A loop phenylalanine, lying near a helical patch of alanine, leucine and histidine, distinguished the binding site on this HpcH/HpaI aldolase/citrate lyase domain-containing protein from Verrucomicrobiota. An 87-residue minibinder faced the site mainly through its second helix. All structures and binding effects described here were computed, not measured in a laboratory.

Target sequence: MRTSLLRARLRQGKAARIACLYYPTTMFPAHAAKAGFDAIWLDTEHSTWERHELQRFIALHHLANIDCLVRTGSRNATELYHLLEDGASGLMCPLVNTAAEARQIAQAVKFPPVGQRGLDGAGLDNEFYLAGTAAYPAAANAETFLILQIETPEALGNIDAIAGTPGVDGLFIGPGDLSLRLGCPLDWKNPKMIEAQAAVAAAAARAGIAWGRPSGTAEDIALLREQGATLIAHGSDFGAVMRMLPAFGQTLREGLGEA

Starting binder: GGSDEQDRREIANLIRQLREAMRQLRAMLDGGADMDDPDERDRVYQLVRKIVVILHILSFYDNVTDAQKAVMEEARRAAQRGKQALS

Backbone model:
């Protein structure tokens, strides 16, 4: 069983550094690892991935030695633990509103006694029986990281019950969806968003689990860390393209003496 | 076209890494690596793991050449030898 870099950071009292992967950018896992990221949030909620391509990319994270957190909207138990068998270090589940949903997901993701995940051991996560010890289910429970996204008013109303669900390792605010549903779309500094974040932070602390959200600036990242956040996302393959192509074009224009 | 050429470059890079991991594993096993030494045992484990991961990634490509498949077969044998040593 591969040791989670995200969990290793948390065990040291440090925040996990998370990047986002939206497209099948083959070089991204190795370069993110070299850049000092601990985990990649690989998104299948808003991007469609062919199944074998997803399996290949999860394996590329193993080769690069960086955590792969697959974001999936699935609530199907078999689909959830197949991602873990494929080698995902954990899952990020969007739009979790109730403790019943949290329990359904945790039951599929964790082995007994925590959950009811089906046992195989022939997948990449058990290194195709290379680590074939009787301790595989316990090792997988210890290293697999389950993150539930809090992005609705209903989730906020159920926050302690969600956070207290056995097998949940972290809460992650979805600011886009949350701000929209709180009636302050894209207004990250709105008092409703500040109050919601404080509620998530407090519930995570009471449950003894991690929490965090995306952040775009060093100042906001430092503030999040002071507020106890340890799951902090910044940067993506999409964002890298959007930032650097204009910079390359500007360099060419300057060198050619053009506007 | 261009997708096939990108796949060929990716496969070639994986085969290079596979050969290097296999070379290092064979050198340790042929050199009598001490499986009771935790550092030597861990290095053998990590080399076998790397070979297994690369072989798995290669299984998703449909344009691996016969010569490259032969390298993969050698790597499977080396990994099995390493796995037996770890037992």
């Amino acid at each position: 069983m591969r040791t989670s870099l995200l969990r290793a950071r948390l065990r040291q009292g440090k925040a996990a550094r998370i990047a986002c992967l939206y497209y099948p950018t083959t070089m991204f896992p190795a370069h993110a690892a070299k850049a000092g990221f601990d985990a990649i949030w690989l998104d299948t909620e808003h991007s469609t991935w062919e199944r074998h391509e997803l399996q290949r990319f999860i394996a590329l994270h193993h080769l690069a030695n960086i955590d792969c957190l697959v974001r999936t909207g699935s609530r199907n138990a078999t689909e959830l633990y197949h991602l873990l068998e494929d080698g995902a270090s954990g899952l990020m589940c969007p739009l979790v509103n109730t403790a019943a949903e949290a329990r359904q997901i945790a039951q599929a993701v964790k082995f007994p006694p925590v959950g009811q995940r089906g046992l195989d051991g022939a997948g990449l996560d058990n290194e195709f029986y290379l680590a074939g010890t009787a301790a595989y289910p316990a090792a997988a429970n210890a290293e697999t990281f389950l993150i539930l996204q809090i992005e609705t008013p209903e989730a906020l109303g159920n926050i302690d019950a969600i956070a207290g669900t056995p097998g949940v390792d972290g809460l992650f605010i979805g600011p886009g969806d949350l701000s929209l549903r709180l009636g302050c779309p894209l207004d990250w500094k709105n008092p409703k968003m500040i109050e919601a974040q404080a509620a998530v932070a407090a519930a995570a602390a009471r449950a003894g689990i991690a929490w965090g959200r995306p952040s775009g600036t060093a100042e906001d990242i430092a503030l999040l860390r002071e507020q106890g956040a340890t799951l902090i996302a910044h940067g993506s393959d999409f964002g890298a393209v959007m930032r650097m192509l204009p910079a390359f074009g500007q360099t060419l224009r300057e060198g050619l003496g053009e506007a | 076209g261009g997708s096939d050429e990108q796949d060929r470059r990716e496969i070639a890079n994986l085969i290079r890494q596979l050969r290097e991991a296999m070379r290092q594993l064979r050198a340790m096993l042929d050199g009598g690596a001490d499986m009771d030494d935790p550092d030597e045992r861990d290095r053998v484990y990590q080399l076998v793991r790397k070979i297994v991961v690369i072989l798995h990634i290669l299984s998703f490509y449909d344009n691996v050449t016969d010569a490259q498949k032969a390298v993969m077969e050698e790597a499977r044998r080396a990994a099995q030898r390493g796995k037996q040593a770890l037992s």

## Step 1: F60M

Methionine replaced binder Phe60, which lay in helix 2 against target His52, Gln55 and Arg56. Predicted binding was reduced, and the swap was discarded. Met60 kept Gln55 and Arg56 but lost His52, suggesting that a ring covered this patch better than a flexible chain.

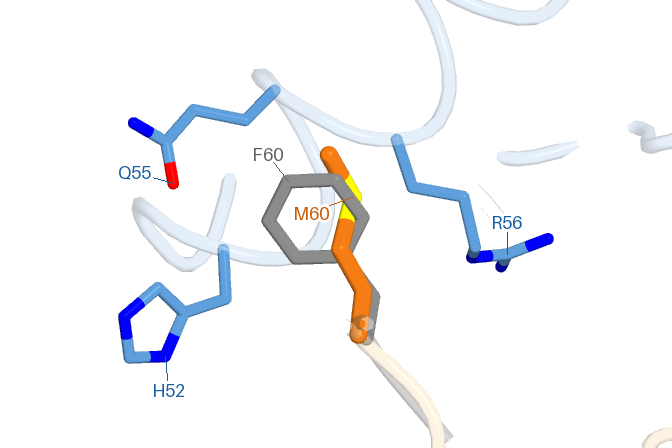
F60M, with the old side chain in gray, the new in orange, and target His52, Gln55 and Arg56 in blue. Throughout, dashed lines are the polar contacts of just the one model drawn; the discussion ignores those that don't recur across predictions.

## Step 2: V53L

Binder Val53, in helix 2 beside target His62 and Leu63, became leucine. Predicted affinity rose, and this design became the parent sequence. Leu53 also reached target Ala59 and Leu124, and better hydrophobic filling probably outweighed the loss of binder Arg49's hydrogen bond to His62 and binder Lys50's contact with Leu63.

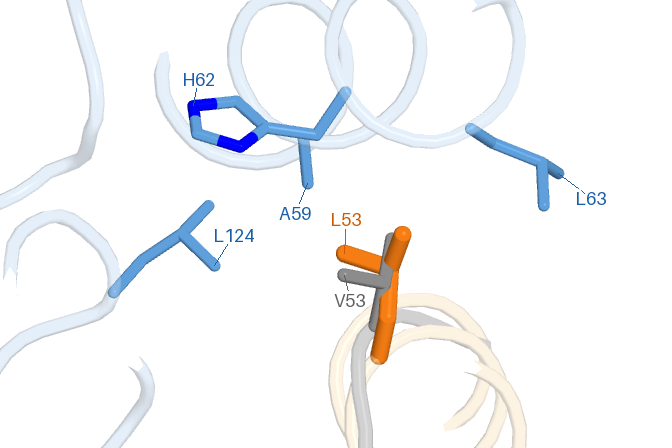
V53L with target Ala59, His62, Leu63 and Leu124.

## Step 3: D66P

Binder Asp66, in helix 3 without a lasting target contact, was swapped for proline. Predicted binding was essentially unchanged, so Asp66 stayed. Proline likewise formed no stable contact, which probably explained the indifference.

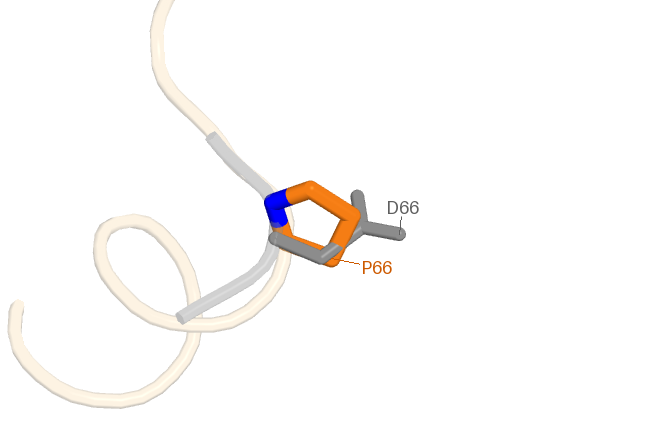
D66P, with no target residue near enough to draw.

## Step 4: I57V

Valine replaced binder Ile57, which rested on target Ala59, Leu60 and Leu63 from helix 2. The modelled interaction got weaker, and isoleucine was retained. Val57 touched only Ala59, which binder Leu53 no longer reached. Valine was apparently too short to meet the target's leucines.

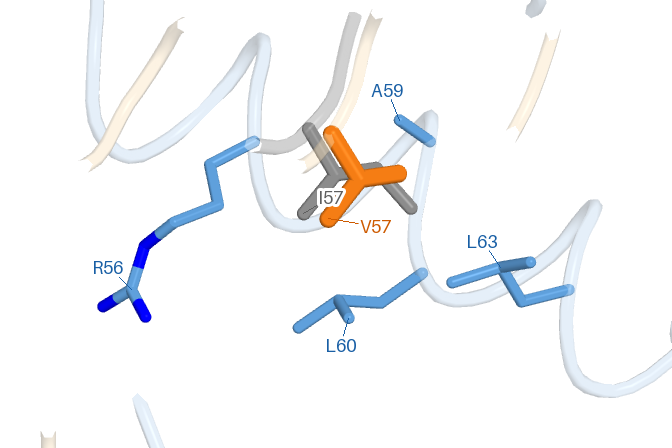
I57V with target Arg56, Ala59, Leu60 and Leu63.

## Step 5: L53A

Binder Leu53, nestled among target Ala59, His62, Leu63 and Leu124, became alanine. Predicted affinity fell sharply, and the swap was rejected. Ala53 reached only Leu63, probably leaving a hydrophobic gap. Binder Glu10 also lost target Thr26, and binder Arg49 its salt bridge to Glu127, although new contacts formed with the target's N-terminus.

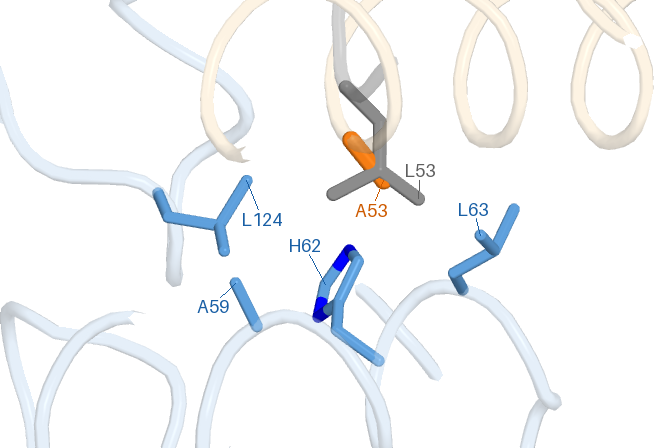
L53A with target Ala59, His62, Leu63 and Leu124.

## Step 6: I54R and H56F

In helix 2, Ile54, against target Leu63, became arginine, and His56, against target Phe128, became phenylalanine. The pair was inferior by the score and was dropped. Arg54 still touched Leu63 and Phe56 added target Ala59 and Leu124, but binder Leu53 lost Ala59 and binder Glu10 its hydrogen bond to Thr26. A charge beside Leu63 may have been costly, though neither swap was tested alone.

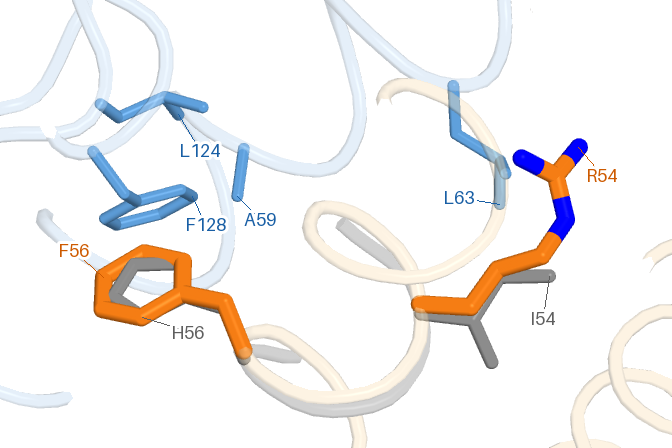
I54R and H56F with target Ala59, Leu63, Leu124 and Phe128.

## Step 7: I57S

Serine took the place of binder Ile57, the partner of target Ala59, Leu60 and Leu63. The predicted effect was strongly negative, leaving the parent sequence in place. Ser57 only grazed Ala59 and Leu63. Together with the milder loss for valine, this suggested a need for hydrophobic bulk.

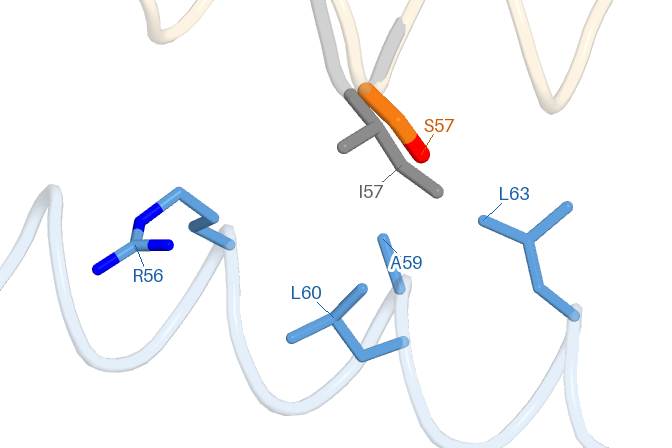
I57S with target Arg56, Ala59, Leu60 and Leu63.

## Step 8: R49K and F60N

Helix 2 residue Arg49, salt-bridged to target Glu127, became lysine, while Phe60, on target His52, Gln55 and Arg56, became asparagine. Predicted binding was greatly reduced, and neither swap was kept. Lys49 preserved the bridge, whereas Asn60 lost Gln55. Removal of the ring was the likelier cause, although it was not isolated.

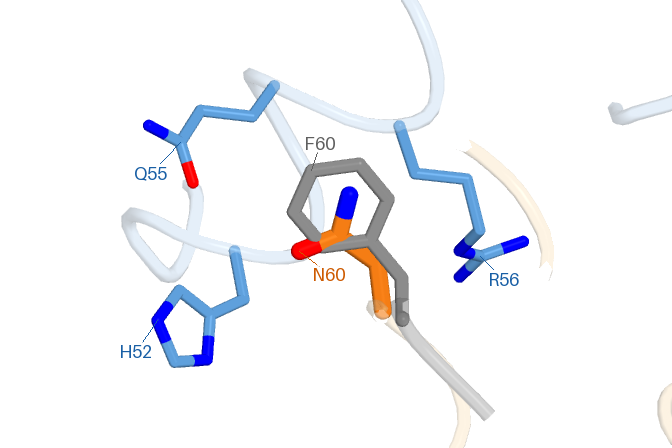
F60N with target His52, Gln55 and Arg56.

## Step 9: R49V and F60L

Valine replaced binder Arg49 at target Glu127, and leucine replaced binder Phe60 at target His52, Gln55 and Arg56. Predicted affinity fell, so the parent sequence stood. Val49 touched Glu127 without a salt bridge, Leu60 missed His52, and losses elsewhere included binder Glu10's bridge to Arg56. Either swap could have been responsible.

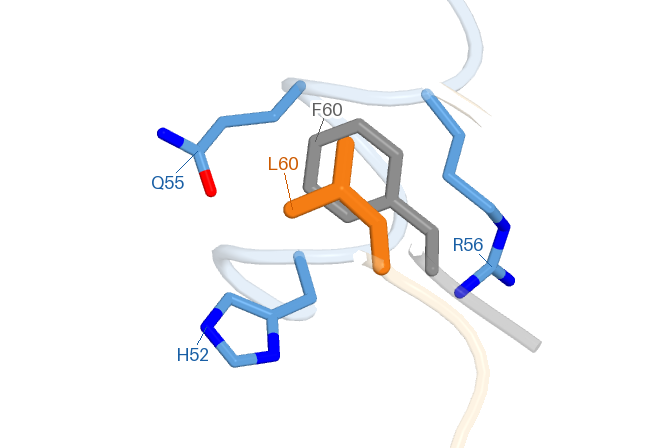
F60L with target His52, Gln55 and Arg56.

## Step 10: R49Q and I57V

Binder Arg49, paired with target Glu127, became glutamine, and binder Ile57, on target Ala59, Leu60 and Leu63, became valine. The modelled interaction got much weaker, and both swaps were discarded. Gln49 touched Glu127 without pairing charges, and Val57 again met only Ala59. Because the drop exceeded that for I57V alone, glutamine probably added a cost by giving up the bridge without gaining contacts.

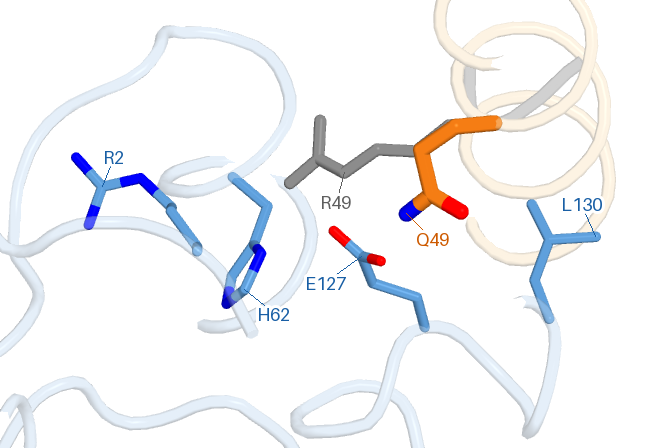
R49Q with target Arg2, His62, Glu127 and Leu130.

## Step 11: A70Q

Glutamine replaced binder Ala70, a helix 3 residue with no persistent target contact. The predicted effect was about neutral, and the swap was not adopted. Gln70 also stayed off the target, and binder Leu53's loss of target Ala59 appeared to matter little.

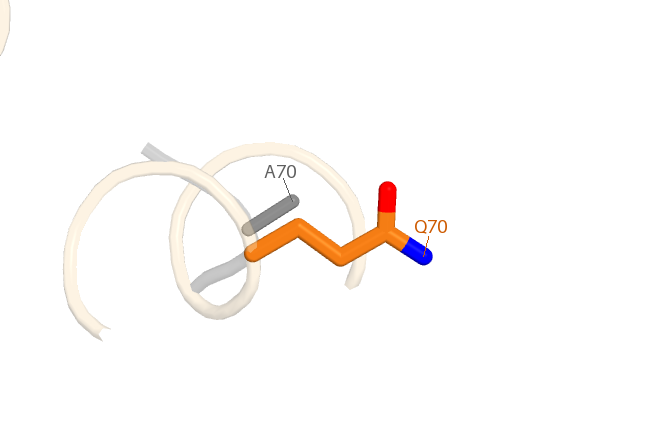
A70Q, with no target residue close enough to show.

## Step 12: R49Y and H56Y

Tyrosines replaced binder Arg49, bridged to target Glu127, and binder His56, which leaned on target Phe128. Predicted binding was improved, and both swaps joined Leu53 in the parent sequence. Tyr49 gave up the bridge but hydrogen-bonded to target His62 and lay against Glu127, Phe128 and Leu130. Tyr56 contacted target Ala59, Leu124 and Phe128, while binder Leu53 traded Ala59 for Phe128. Fuller enclosure of that phenylalanine plausibly helped, but neither tyrosine could be credited separately.

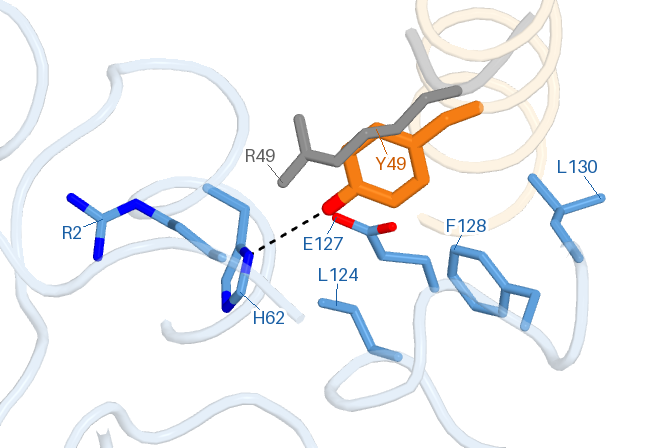
R49Y with target His62, Glu127, Phe128, Leu130 and their neighbours.

## Step 13: Q17Y and L53D

Helix 1 residue Gln17, which brushed target Leu63, became tyrosine, and binder Leu53, among target His62, Leu63, Leu124 and Phe128, became aspartate. The design was far inferior by the score and was set aside. It could not be placed reliably on the target, so contacts offered no explanation. Burying a charge at position 53 was a plausible cause, though Q17Y may have contributed.

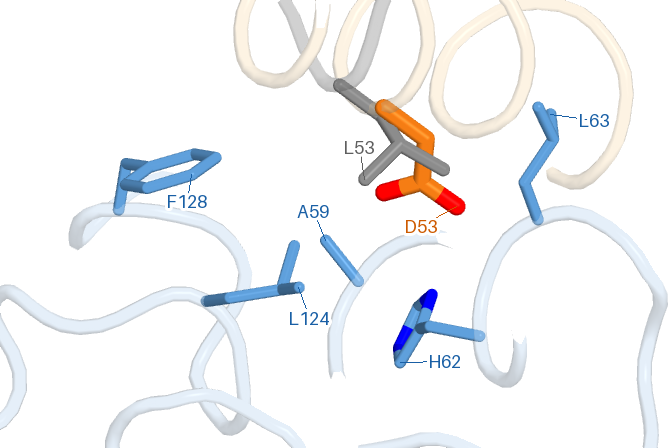
L53D with target Ala59, His62, Leu63, Leu124 and Phe128.

## Step 14: F60I and K83A

Isoleucine replaced binder Phe60, against target His52, Gln55 and Arg56, and alanine replaced helix 3 residue Lys83, against target Leu130. Predicted affinity fell steeply, and neither swap was retained. Ile60 kept the same partners and binder Tyr56 gained a hydrogen bond to Gln55, but Ala83 lost Leu130. The missing ring, the missing lysine contact or both may have caused the fall.

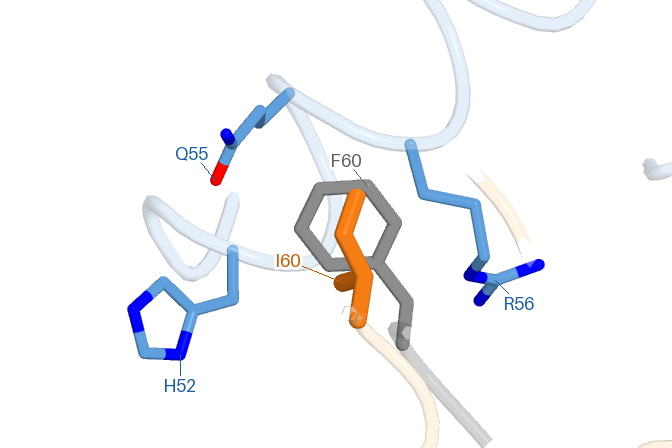
F60I with target His52, Gln55 and Arg56.

## Overall design and target preferences

The best design came from step 12 and carried R49Y, V53L and H56Y. It was far superior to the starting binder by the score, with a confidently predicted interface.

Final binder: GGSDEQDRREIANLIRQLREAMRQLRAMLDGGADMDDPDERDRVYQLVYKIVLILYILSFYDNVTDAQKAVMEEARRAAQRGKQALS

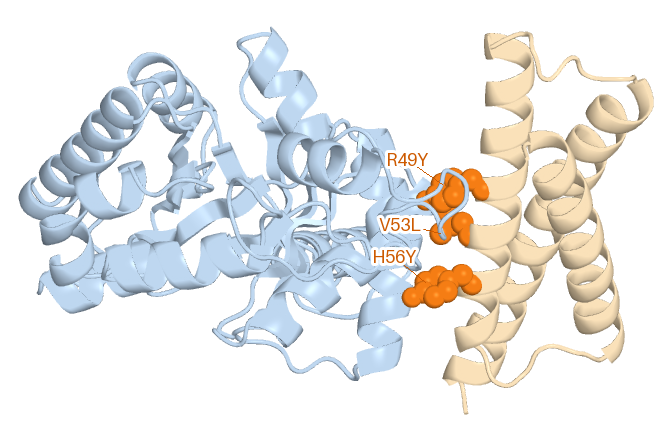
The final complex, with the target in pale blue, the binder in pale orange and the side chains changed from the start as orange spheres.

The predictions favored a hydrophobic and aromatic face on binder helix 2. At its centre, Leu53 and Ile57 supplied large aliphatic side chains around target Leu63. Tyr49 and Tyr56, favored as a pair, flanked target Phe128, and Phe60 covered target His52, Gln55 and Arg56. At the rim, binder Glu10, Tyr45 and Tyr61 made polar contacts and Lys83 touched target Leu130, though none was tested individually.

The predictions argued against smaller side chains at binder positions 53 and 57, a polar one at 57, and loss of the ring at 60. Less certainly, because the swaps were paired, they disfavored charge at 53 or 54 and giving up the salt bridge at 49 without new contacts in return.